Target, a PH domain-containing protein from Mariprofundus (possibly one domain of it): MPESQSTFIWYHAENLNMSEMKKWLKLVKEQTGAECRLYVRRKEGKTTFMESYADISPATTMAIEGLAAAHPLFNGISRRAESFLRIDEL

Starting binder, a nanobody: QVQLVETGGGLVQAGGSLRLSCAASGNISRVLYMGWFRQAPGKQRELVAAIYRGGITSYADSVKGRFTISRDNTKGSVYLQMNSLKPEDTAVYYCAALVSISSNTLRDYWGRGTQVTVSS

The predicted pose of the binder on its target:
Amino acid sequence: MPESQSTFIWYHAENLNMSEMKKWLKLVKEQTGAECRLYVRRKEGKTTFMESYADISPATTMAIEGLAAAHPLFNGISRRAESFLRIDEL
Amino acid sequence: QVQLVETGGGLVQAGGSLRLSCAASGNISRVLYMGWFRQAPGKQRELVAAIYRGGITSYADSVKGRFTISRDNTKGSVYLQMNSLKPEDTAVYYCAALVSISSNTLRDYWGRGTQVTVSS
């Protein structure tokens, strides 16, 4: 069932190389067409990254996570995906 | 437009093998990835295996080492070889393709699905 949603994928990682992150996001765009907006939070010695993908299908979310599972950058990193339907402006 | 048709489903005993085929027709030159998804009754649809441009493949943990995805690039056909089948592999299996319609427009295409039933 193709349905547009916004998908947020977050993970804790202390030593990710930003050059490798840029290559990762480029690979995602090339292989799935999905454009990411990347966020980071640093709090109490923890670093959390969040990949944000607006208006992608559930199948594309699964394909992104499939691509990540095959990618050595995320070895030992637990990615958590959450998807939401966008509520039009309030 | 892309049409996808799955074949190869059926009833098989546990430990057996099946090979699913997905025939793609239409404008297949803009396909970014193709994959197999499955849905068992009462469960959410899950990605089983995907094949991306450049030959990158990915698999669900539950099927690694048992299932192999492959593609005939000239025909745009995708196959799923399923070995060592288990009752928990029972589901409707769907072929899907993501197609770049334009530089900013993507479209998912889905087959109608094929039933795989693994008896113990």

The structures and the changes in binding described here were all computed, by a model that scores predicted interfaces; none was measured. Residues are numbered sequentially along each chain, not by an antibody scheme.

The site on the target was mostly helical. One stretch ran from Leu27 through Lys29, Glu30, Gln31 and Thr32 to the loop residue Gly33. A second, from Ala59 and Thr60 through Met62, Ala63, Gly66 and Leu67, offered small and greasy residues, with Ser57 in the loop before it. The surface was therefore mixed: shallow hydrophobic patches beside polar groups.

The starting nanobody met it with all three CDR loops and some framework. In CDR1, Leu32 touched Thr32 of the target, while Tyr33 lay against Ala63 and hydrogen-bonded to the backbone of Ala59. In CDR2, Tyr52 packed against Gln31, Ala63 and Leu67 and hydrogen-bonded to the backbone of the latter two; Arg53 used its own backbone to bond Gln31; Ile56 covered Gln31 and Leu67; and Ser58 sat on Gly66. In CDR3, Leu98 met Thr32, Leu106 met Gly33, and Asp108 hydrogen-bonded to Ser57. Framework residues Phe37, Leu47 and Trp110 covered Ala59 and Met62.

## Mutant 1: Leu98 to Asn

With Leu98 to Asn in CDR3, the modelled interface improved, and this mutant became the working design. Leu98 had only packed against the target's Thr32. Asn98 instead hydrogen-bonded to Thr60, and the binder's Tyr33 also gained a bond to Thr60 while giving up its bond to the backbone of Ala59. A polar side chain probably suited this threonine better than a greasy one.

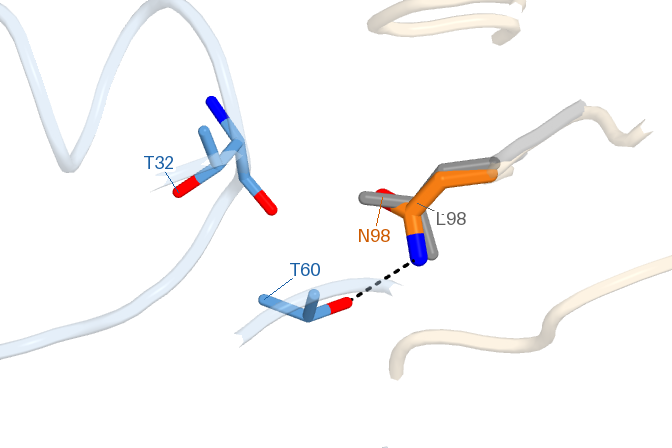
Leu98 to Asn, with the old side chain in gray, the new one in orange, and target residues Thr32 and Thr60 in blue. These views use one predicted model apiece and draw its polar contacts as dashes; some don't hold up in repeat predictions, and the text doesn't count them.

## Mutant 2: Leu32 to Gly and Tyr33 to Phe

Leu32 to Gly and Tyr33 to Phe, neighbors in CDR1, together made the modelled interaction weaker, so the working design stood. Gly32 lost the packing on Thr32 and kept only a faint contact with Gln31. Phe33 still lay against Thr32 and Ala63 but lost the hydrogen bonds to Thr60 and its backbone, as expected without a hydroxyl. The two losses cannot be weighed separately.

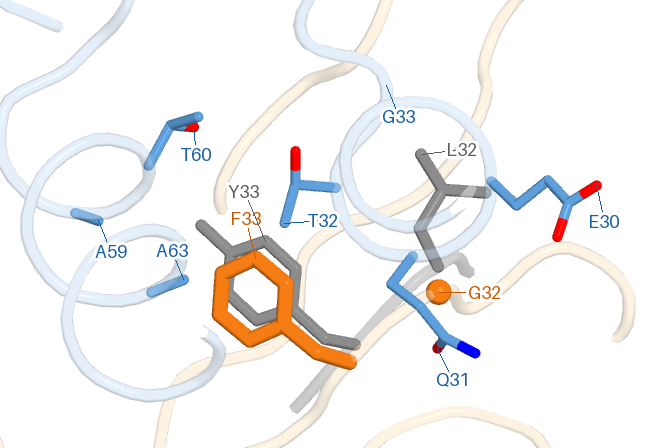
Leu32 to Gly and Tyr33 to Phe, beside target residues Glu30, Gln31, Thr32, Gly33, Ala59, Thr60 and Ala63.

## Mutant 3: Tyr33 to Phe and Tyr52 to Ser

Tyr33 to Phe was joined here by Tyr52 to Ser in CDR2, and the pair was computed to be strongly unfavorable; the working design was kept. The model could not place this mutant reliably, so there were no new contacts to read. Tyr52 had spanned Gln31, Thr32, Ala63 and Leu67, and serine is too small to cover that area, which may have contributed.

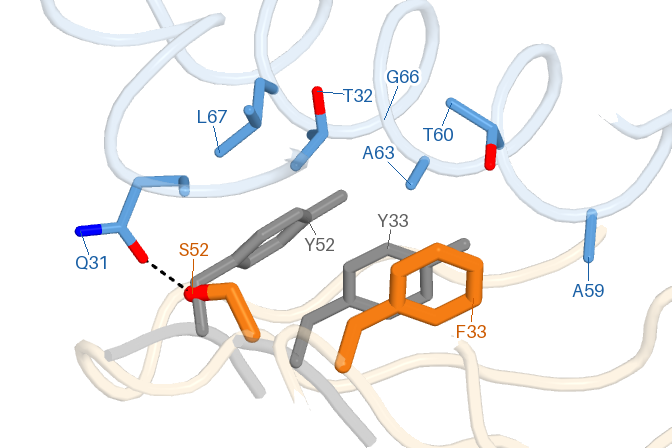
Tyr33 to Phe and Tyr52 to Ser, beside target residues Gln31, Thr32, Ala59, Thr60, Ala63, Gly66 and Leu67.

## Mutant 4: Tyr33 to His

Tyr33 to His, alone, was far less likely to bind, by the model, and was not carried forward. Tyr33 had combined packing on Thr32 and Ala63 with hydrogen bonds to Thr60 and its backbone. Histidine is smaller and lacks the tyrosine hydroxyl, a plausible reason for the loss, though no dependable placement was predicted to confirm it.

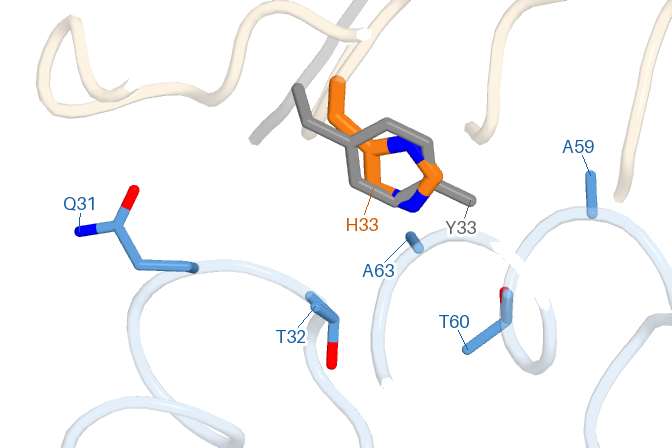
Tyr33 to His, beside target residues Gln31, Thr32, Ala59, Thr60 and Ala63.

## Mutant 5: Ser58 to His and Ser103 to Trp

Ser58 to His in CDR2 and Ser103 to Trp in CDR3 came together, and the modelled interface deteriorated badly; the working design did not change. Ser58 had rested on Gly66, and Ser103 had made only marginal contact with Lys29. Both new side chains are much bulkier, so crowding is possible, but the prediction was too uncertain to show it or to assign blame.

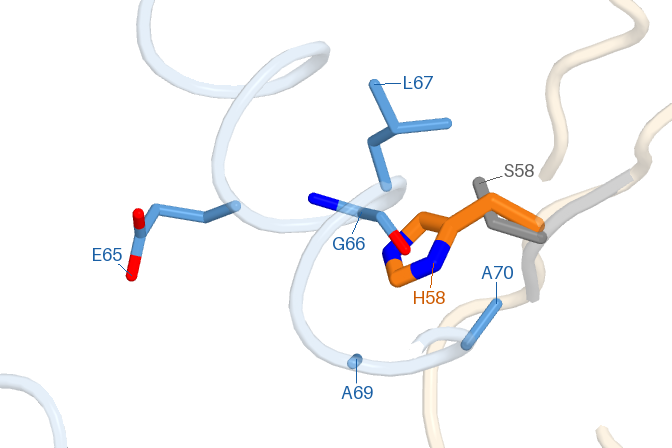
Ser58 to His, laid onto the earlier design's pose, beside target residues Glu65, Gly66, Leu67, Ala69 and Ala70.

## Mutant 6: Leu106 to His

Leu106 to His in CDR3 left the computed binding essentially level, and the working design was retained. Both side chains packed against Gly33 of the target. Glycine offers no side chain to engage, which may be why exchanging a greasy residue for a more polar one mattered so little.

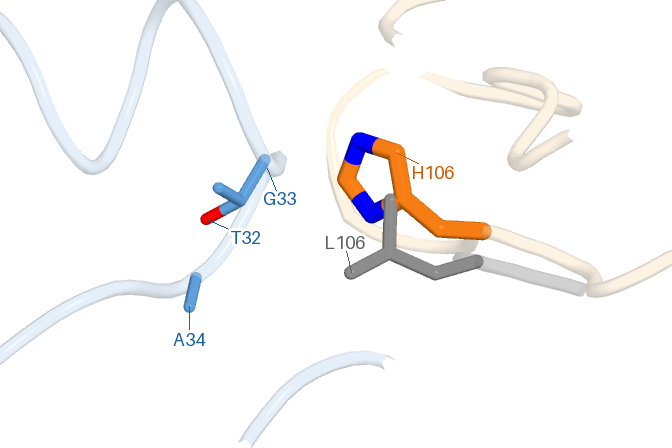
Leu106 to His, beside target residues Thr32, Gly33 and Ala34.

## Mutant 7: Tyr52 to Leu and Asp108 to Thr

Tyr52 to Leu and Asp108 to Thr were combined, and the mutant was computed to be highly unfavorable, so neither mutation was kept. Leucine is hydrophobic but has neither the aromatic ring nor the hydroxyl of Tyr52. Threonine lacks the charge of Asp108, which had hydrogen-bonded to Ser57. With no trustworthy pose, the contributions remain entangled.

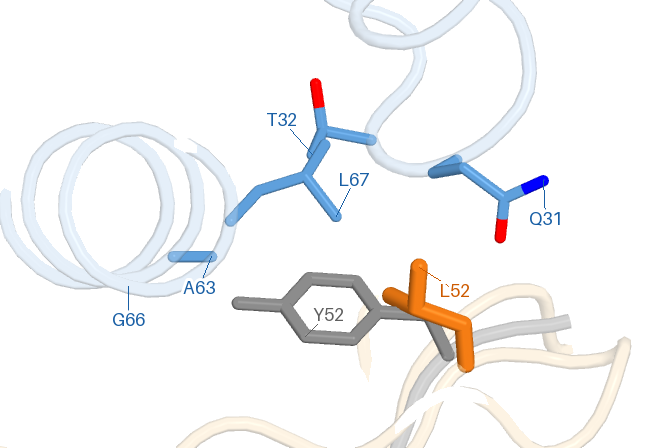
Tyr52 to Leu, laid onto the earlier design's pose, beside target residues Gln31, Thr32, Ala63, Gly66 and Leu67.

## Mutant 8: Tyr52 to Phe

Tyr52 to Phe, a single mutation, produced no real change in the modelled interaction, and the working design stayed in place. Phe52 kept its packing on Gln31, Ala63 and Leu67 but lost the contact with Thr32 and the hydrogen bonds to the backbone of Ala63 and Leu67. Nearby, Ser58 gained a bond to the backbone of Gly66, while Ile56 lost Leu67. The aromatic ring seemingly counted for more here than the hydroxyl.

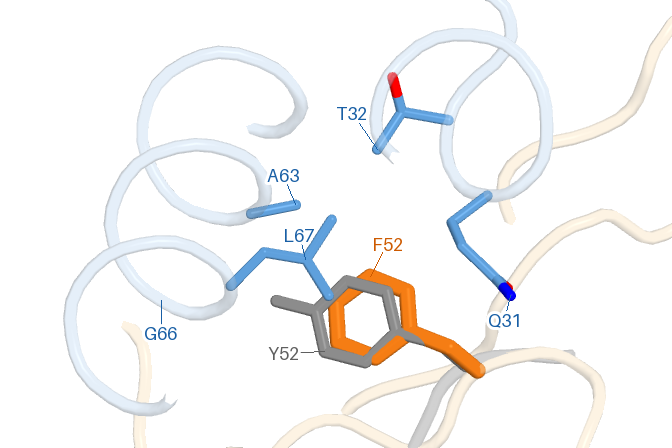
Tyr52 to Phe, beside target residues Gln31, Thr32, Ala63, Gly66 and Leu67.

## Mutant 9: Asn98 to Phe and Leu106 to Ile

Asn98 to Phe and Leu106 to Ile, both in CDR3, made binding far less likely, by the model; the working design kept Asn98 and Leu106. Phenylalanine cannot replace the side-chain hydrogen bond from Asn98 to Thr60, which may be part of the reason. The new interface was not resolved with confidence, and the mutations were not separated.

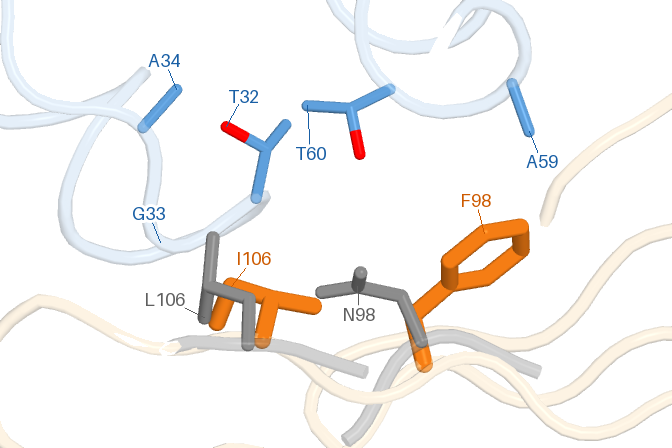
Asn98 to Phe and Leu106 to Ile, beside target residues Thr32, Gly33, Ala34, Ala59 and Thr60.

## Mutant 10: Leu32 to Tyr

With Leu32 to Tyr in CDR1, the modelled interaction got stronger, and the mutant became the new working design. Leu32 had packed only on Thr32; Tyr32 reached across Glu30, Gln31, Thr32 and Gly33. A larger, aromatic side chain probably covered this stretch of the target better.

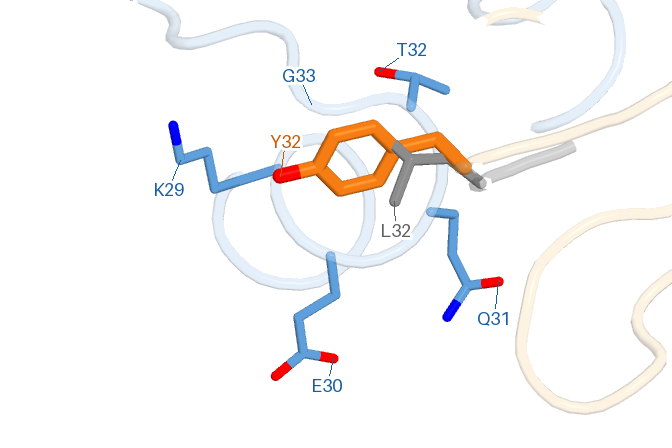
Leu32 to Tyr, beside target residues Lys29, Glu30, Gln31, Thr32 and Gly33.

## Mutant 11: Tyr33 to His

Tyr33 to His, now alongside Tyr32, came out about even with the working design, which was kept. The binder settled in a different pose, where His33 packed on Gly66 instead of meeting Thr32, Thr60 and Ala63. The level result therefore says little about histidine in the original arrangement.

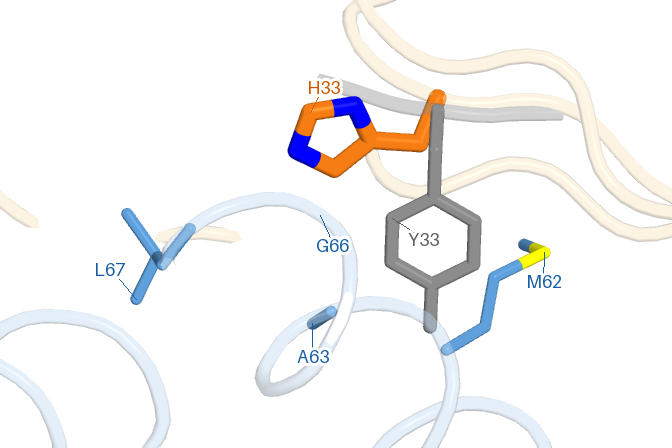
Tyr33 to His, with the old binder laid onto the new pose, beside target residues Met62, Ala63, Gly66 and Leu67.

## Mutant 12: Tyr32 to Met and Ile56 to Val

Tyr32 to Met and Ile56 to Val together caused a large deterioration in the modelled interface, and the working design was unchanged. Met32 held Thr32 and Gly33 but lost Glu30 and Gln31. Val56, one carbon shorter than isoleucine, lost Gln31 and only grazed Leu67. Reduced coverage fits the result, though its division between the two sites is unknown.

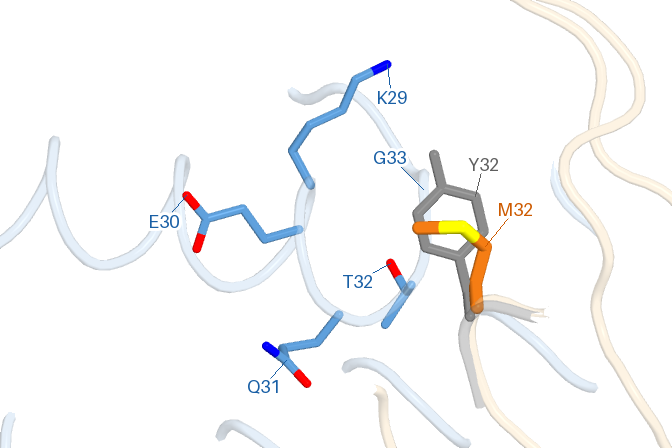
Tyr32 to Met, beside target residues Lys29, Glu30, Gln31, Thr32 and Gly33.

## Mutant 13: Tyr32 to Lys and Arg53 to Lys

Tyr32 to Lys and Arg53 to Lys were computed to be unfavorable as a pair, and the working design remained. Lys32 hydrogen-bonded to the backbone of Glu30 but packed only on Thr32. Lys53 preserved the backbone bond to Gln31 and added packing there. Tyr52 lost Thr32 and Ile56 lost Gln31. The loss of an aromatic ring at position 32 is a likely contributor, not a proven one.

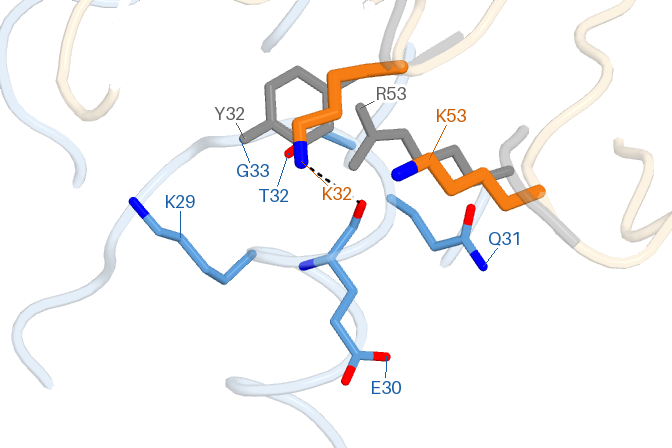
Tyr32 to Lys and Arg53 to Lys, beside target residues Lys29, Glu30, Gln31, Thr32 and Gly33.

## Mutant 14: Tyr33 to Lys and Arg53 to Tyr

Tyr33 to Lys and Arg53 to Tyr left the mutant much less likely to bind, by the model, and the working design held. Lysine brings a charge and no ring to a spot where Tyr33 had packed on Thr32, Thr60 and Ala63. That may have hurt, but the predicted placement was unreliable and the effect of Tyr53 cannot be isolated.

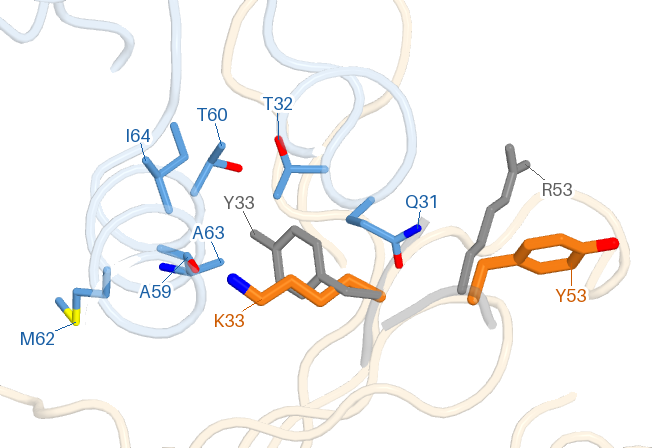
Tyr33 to Lys and Arg53 to Tyr, laid onto the earlier design's pose, beside target residues Gln31, Thr32, Ala59, Thr60, Met62, Ala63 and Ile64.

## Mutant 15: Gly54 to Ala and Leu106 to Thr

Gly54 to Ala in CDR2 and Leu106 to Thr in CDR3 were jointly computed to be favorable, and both entered the working design. Ala54 formed a hydrogen bond through its own backbone to Gln31, which Gly54 had merely brushed. Thr106 made only light contact with Thr32 and Gly33, less than Leu106 had. The new bond may have helped, but the pair was not split.

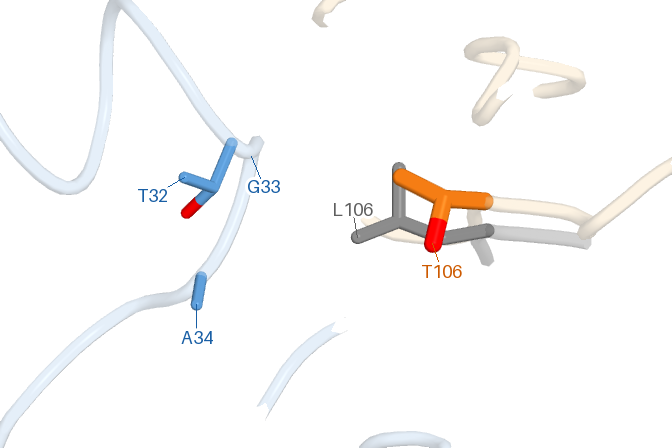
Leu106 to Thr, beside target residues Thr32, Gly33 and Ala34.

## Mutant 16: Tyr33 to His

Tyr33 to His, in this newer background, was computed to be much worse, and the working design kept its tyrosine. His33 still packed on Thr32 and Ala63, but the hydrogen bonds to Thr60 and to the backbone of Ala59 and Thr60 were gone. Their loss is the likeliest explanation, since the packing partners survived.

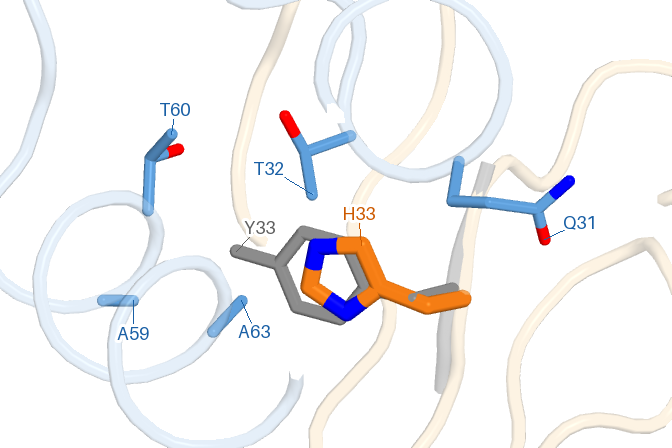
Tyr33 to His, beside target residues Gln31, Thr32, Ala59, Thr60 and Ala63.

## Mutant 17: Tyr32 to Phe

Tyr32 to Phe scarcely altered the modelled interaction, and the working design was left as it was. Phe32 packed on the same four residues, Glu30, Gln31, Thr32 and Gly33. Here the ring appeared to do the work, with the hydroxyl adding little.

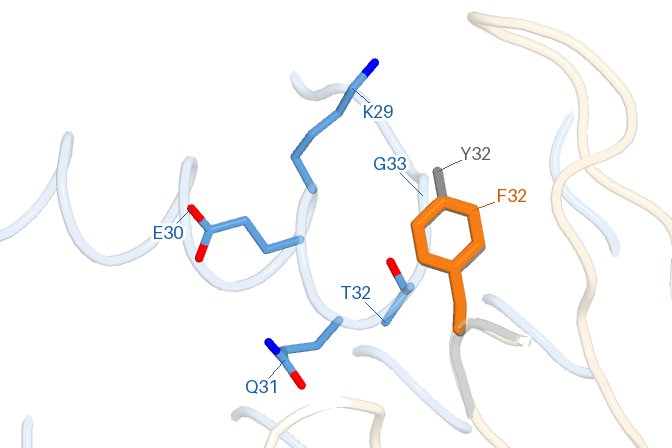
Tyr32 to Phe, beside target residues Lys29, Glu30, Gln31, Thr32 and Gly33.

## Mutant 18: Tyr33 to Asn

With Tyr33 to Asn, the modelled interface deteriorated, and the mutation was not adopted. Asn33 hydrogen-bonded to the backbone of Gln31 but gave up the packing and every bond Tyr33 had made. Tyr52 lost Thr32, Ile56 lost Gln31 and Asn98 lost Thr60, while Ser58 gained a bond to the backbone of Gly66. A small polar side chain probably could not fill the place of the tyrosine ring.

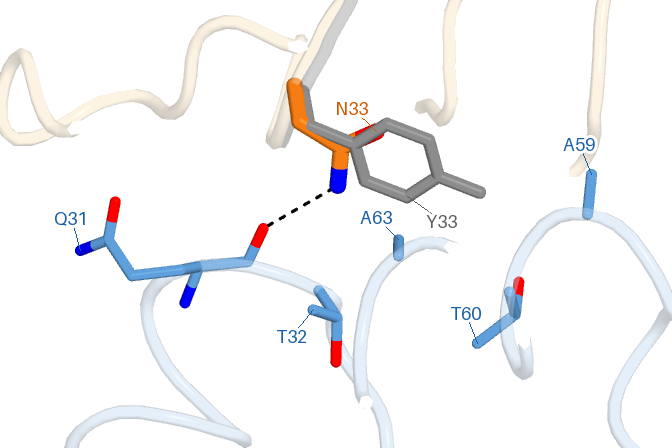
Tyr33 to Asn, beside target residues Gln31, Thr32, Ala59, Thr60 and Ala63.

## What this target wants from a binder

The best design overall was the working design from mutant 15, carrying Asn98, Tyr32, Ala54 and Thr106. It was computed to be far more favorable than the starting nanobody, with a confidently predicted interface.

Final design: QVQLVETGGGLVQAGGSLRLSCAASGNISRVYYMGWFRQAPGKQRELVAAIYRAGITSYADSVKGRFTISRDNTKGSVYLQMNSLKPEDTAVYYCAANVSISSNTTRDYWGRGTQVTVSS

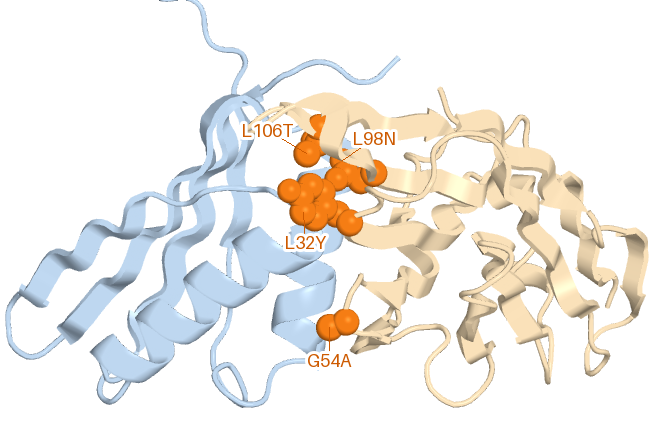
The whole final complex, with the target in pale blue, the binder in pale orange, and the side chains that differ from the start as orange spheres.

The predictions favored tyrosine at binder position 33, where one side chain both packed on Thr32 and Ala63 and hydrogen-bonded around Ala59 and Thr60. Asparagine was worse there, and histidine was much worse in two backgrounds, matching tyrosine only when the pose shifted. Phenylalanine and lysine appeared only in unfavorable pairs.

Positions 32 and 52 called for an aromatic ring. Phenylalanine equaled tyrosine at both, whereas the non-aromatic replacements tried in its place all fell in losing pairs. At position 98, asparagine, bonded to Thr60, was favored over leucine; phenylalanine fared badly, but only in a pair.

Elsewhere the evidence was thinner. Position 106 tolerated histidine and accepted threonine alongside Ala54, so it seemed to need no large greasy group. The backbone of residues 53 and 54 could serve Gln31. Keeping Ile56, Ser58 and Asp108 is the cautious choice, since each was replaced only in a pair that did much worse. The predictions advise against shrinking the aromatic residues of CDR1 and CDR2, or trading Tyr33 for a side chain that cannot both pack and hydrogen-bond as it does.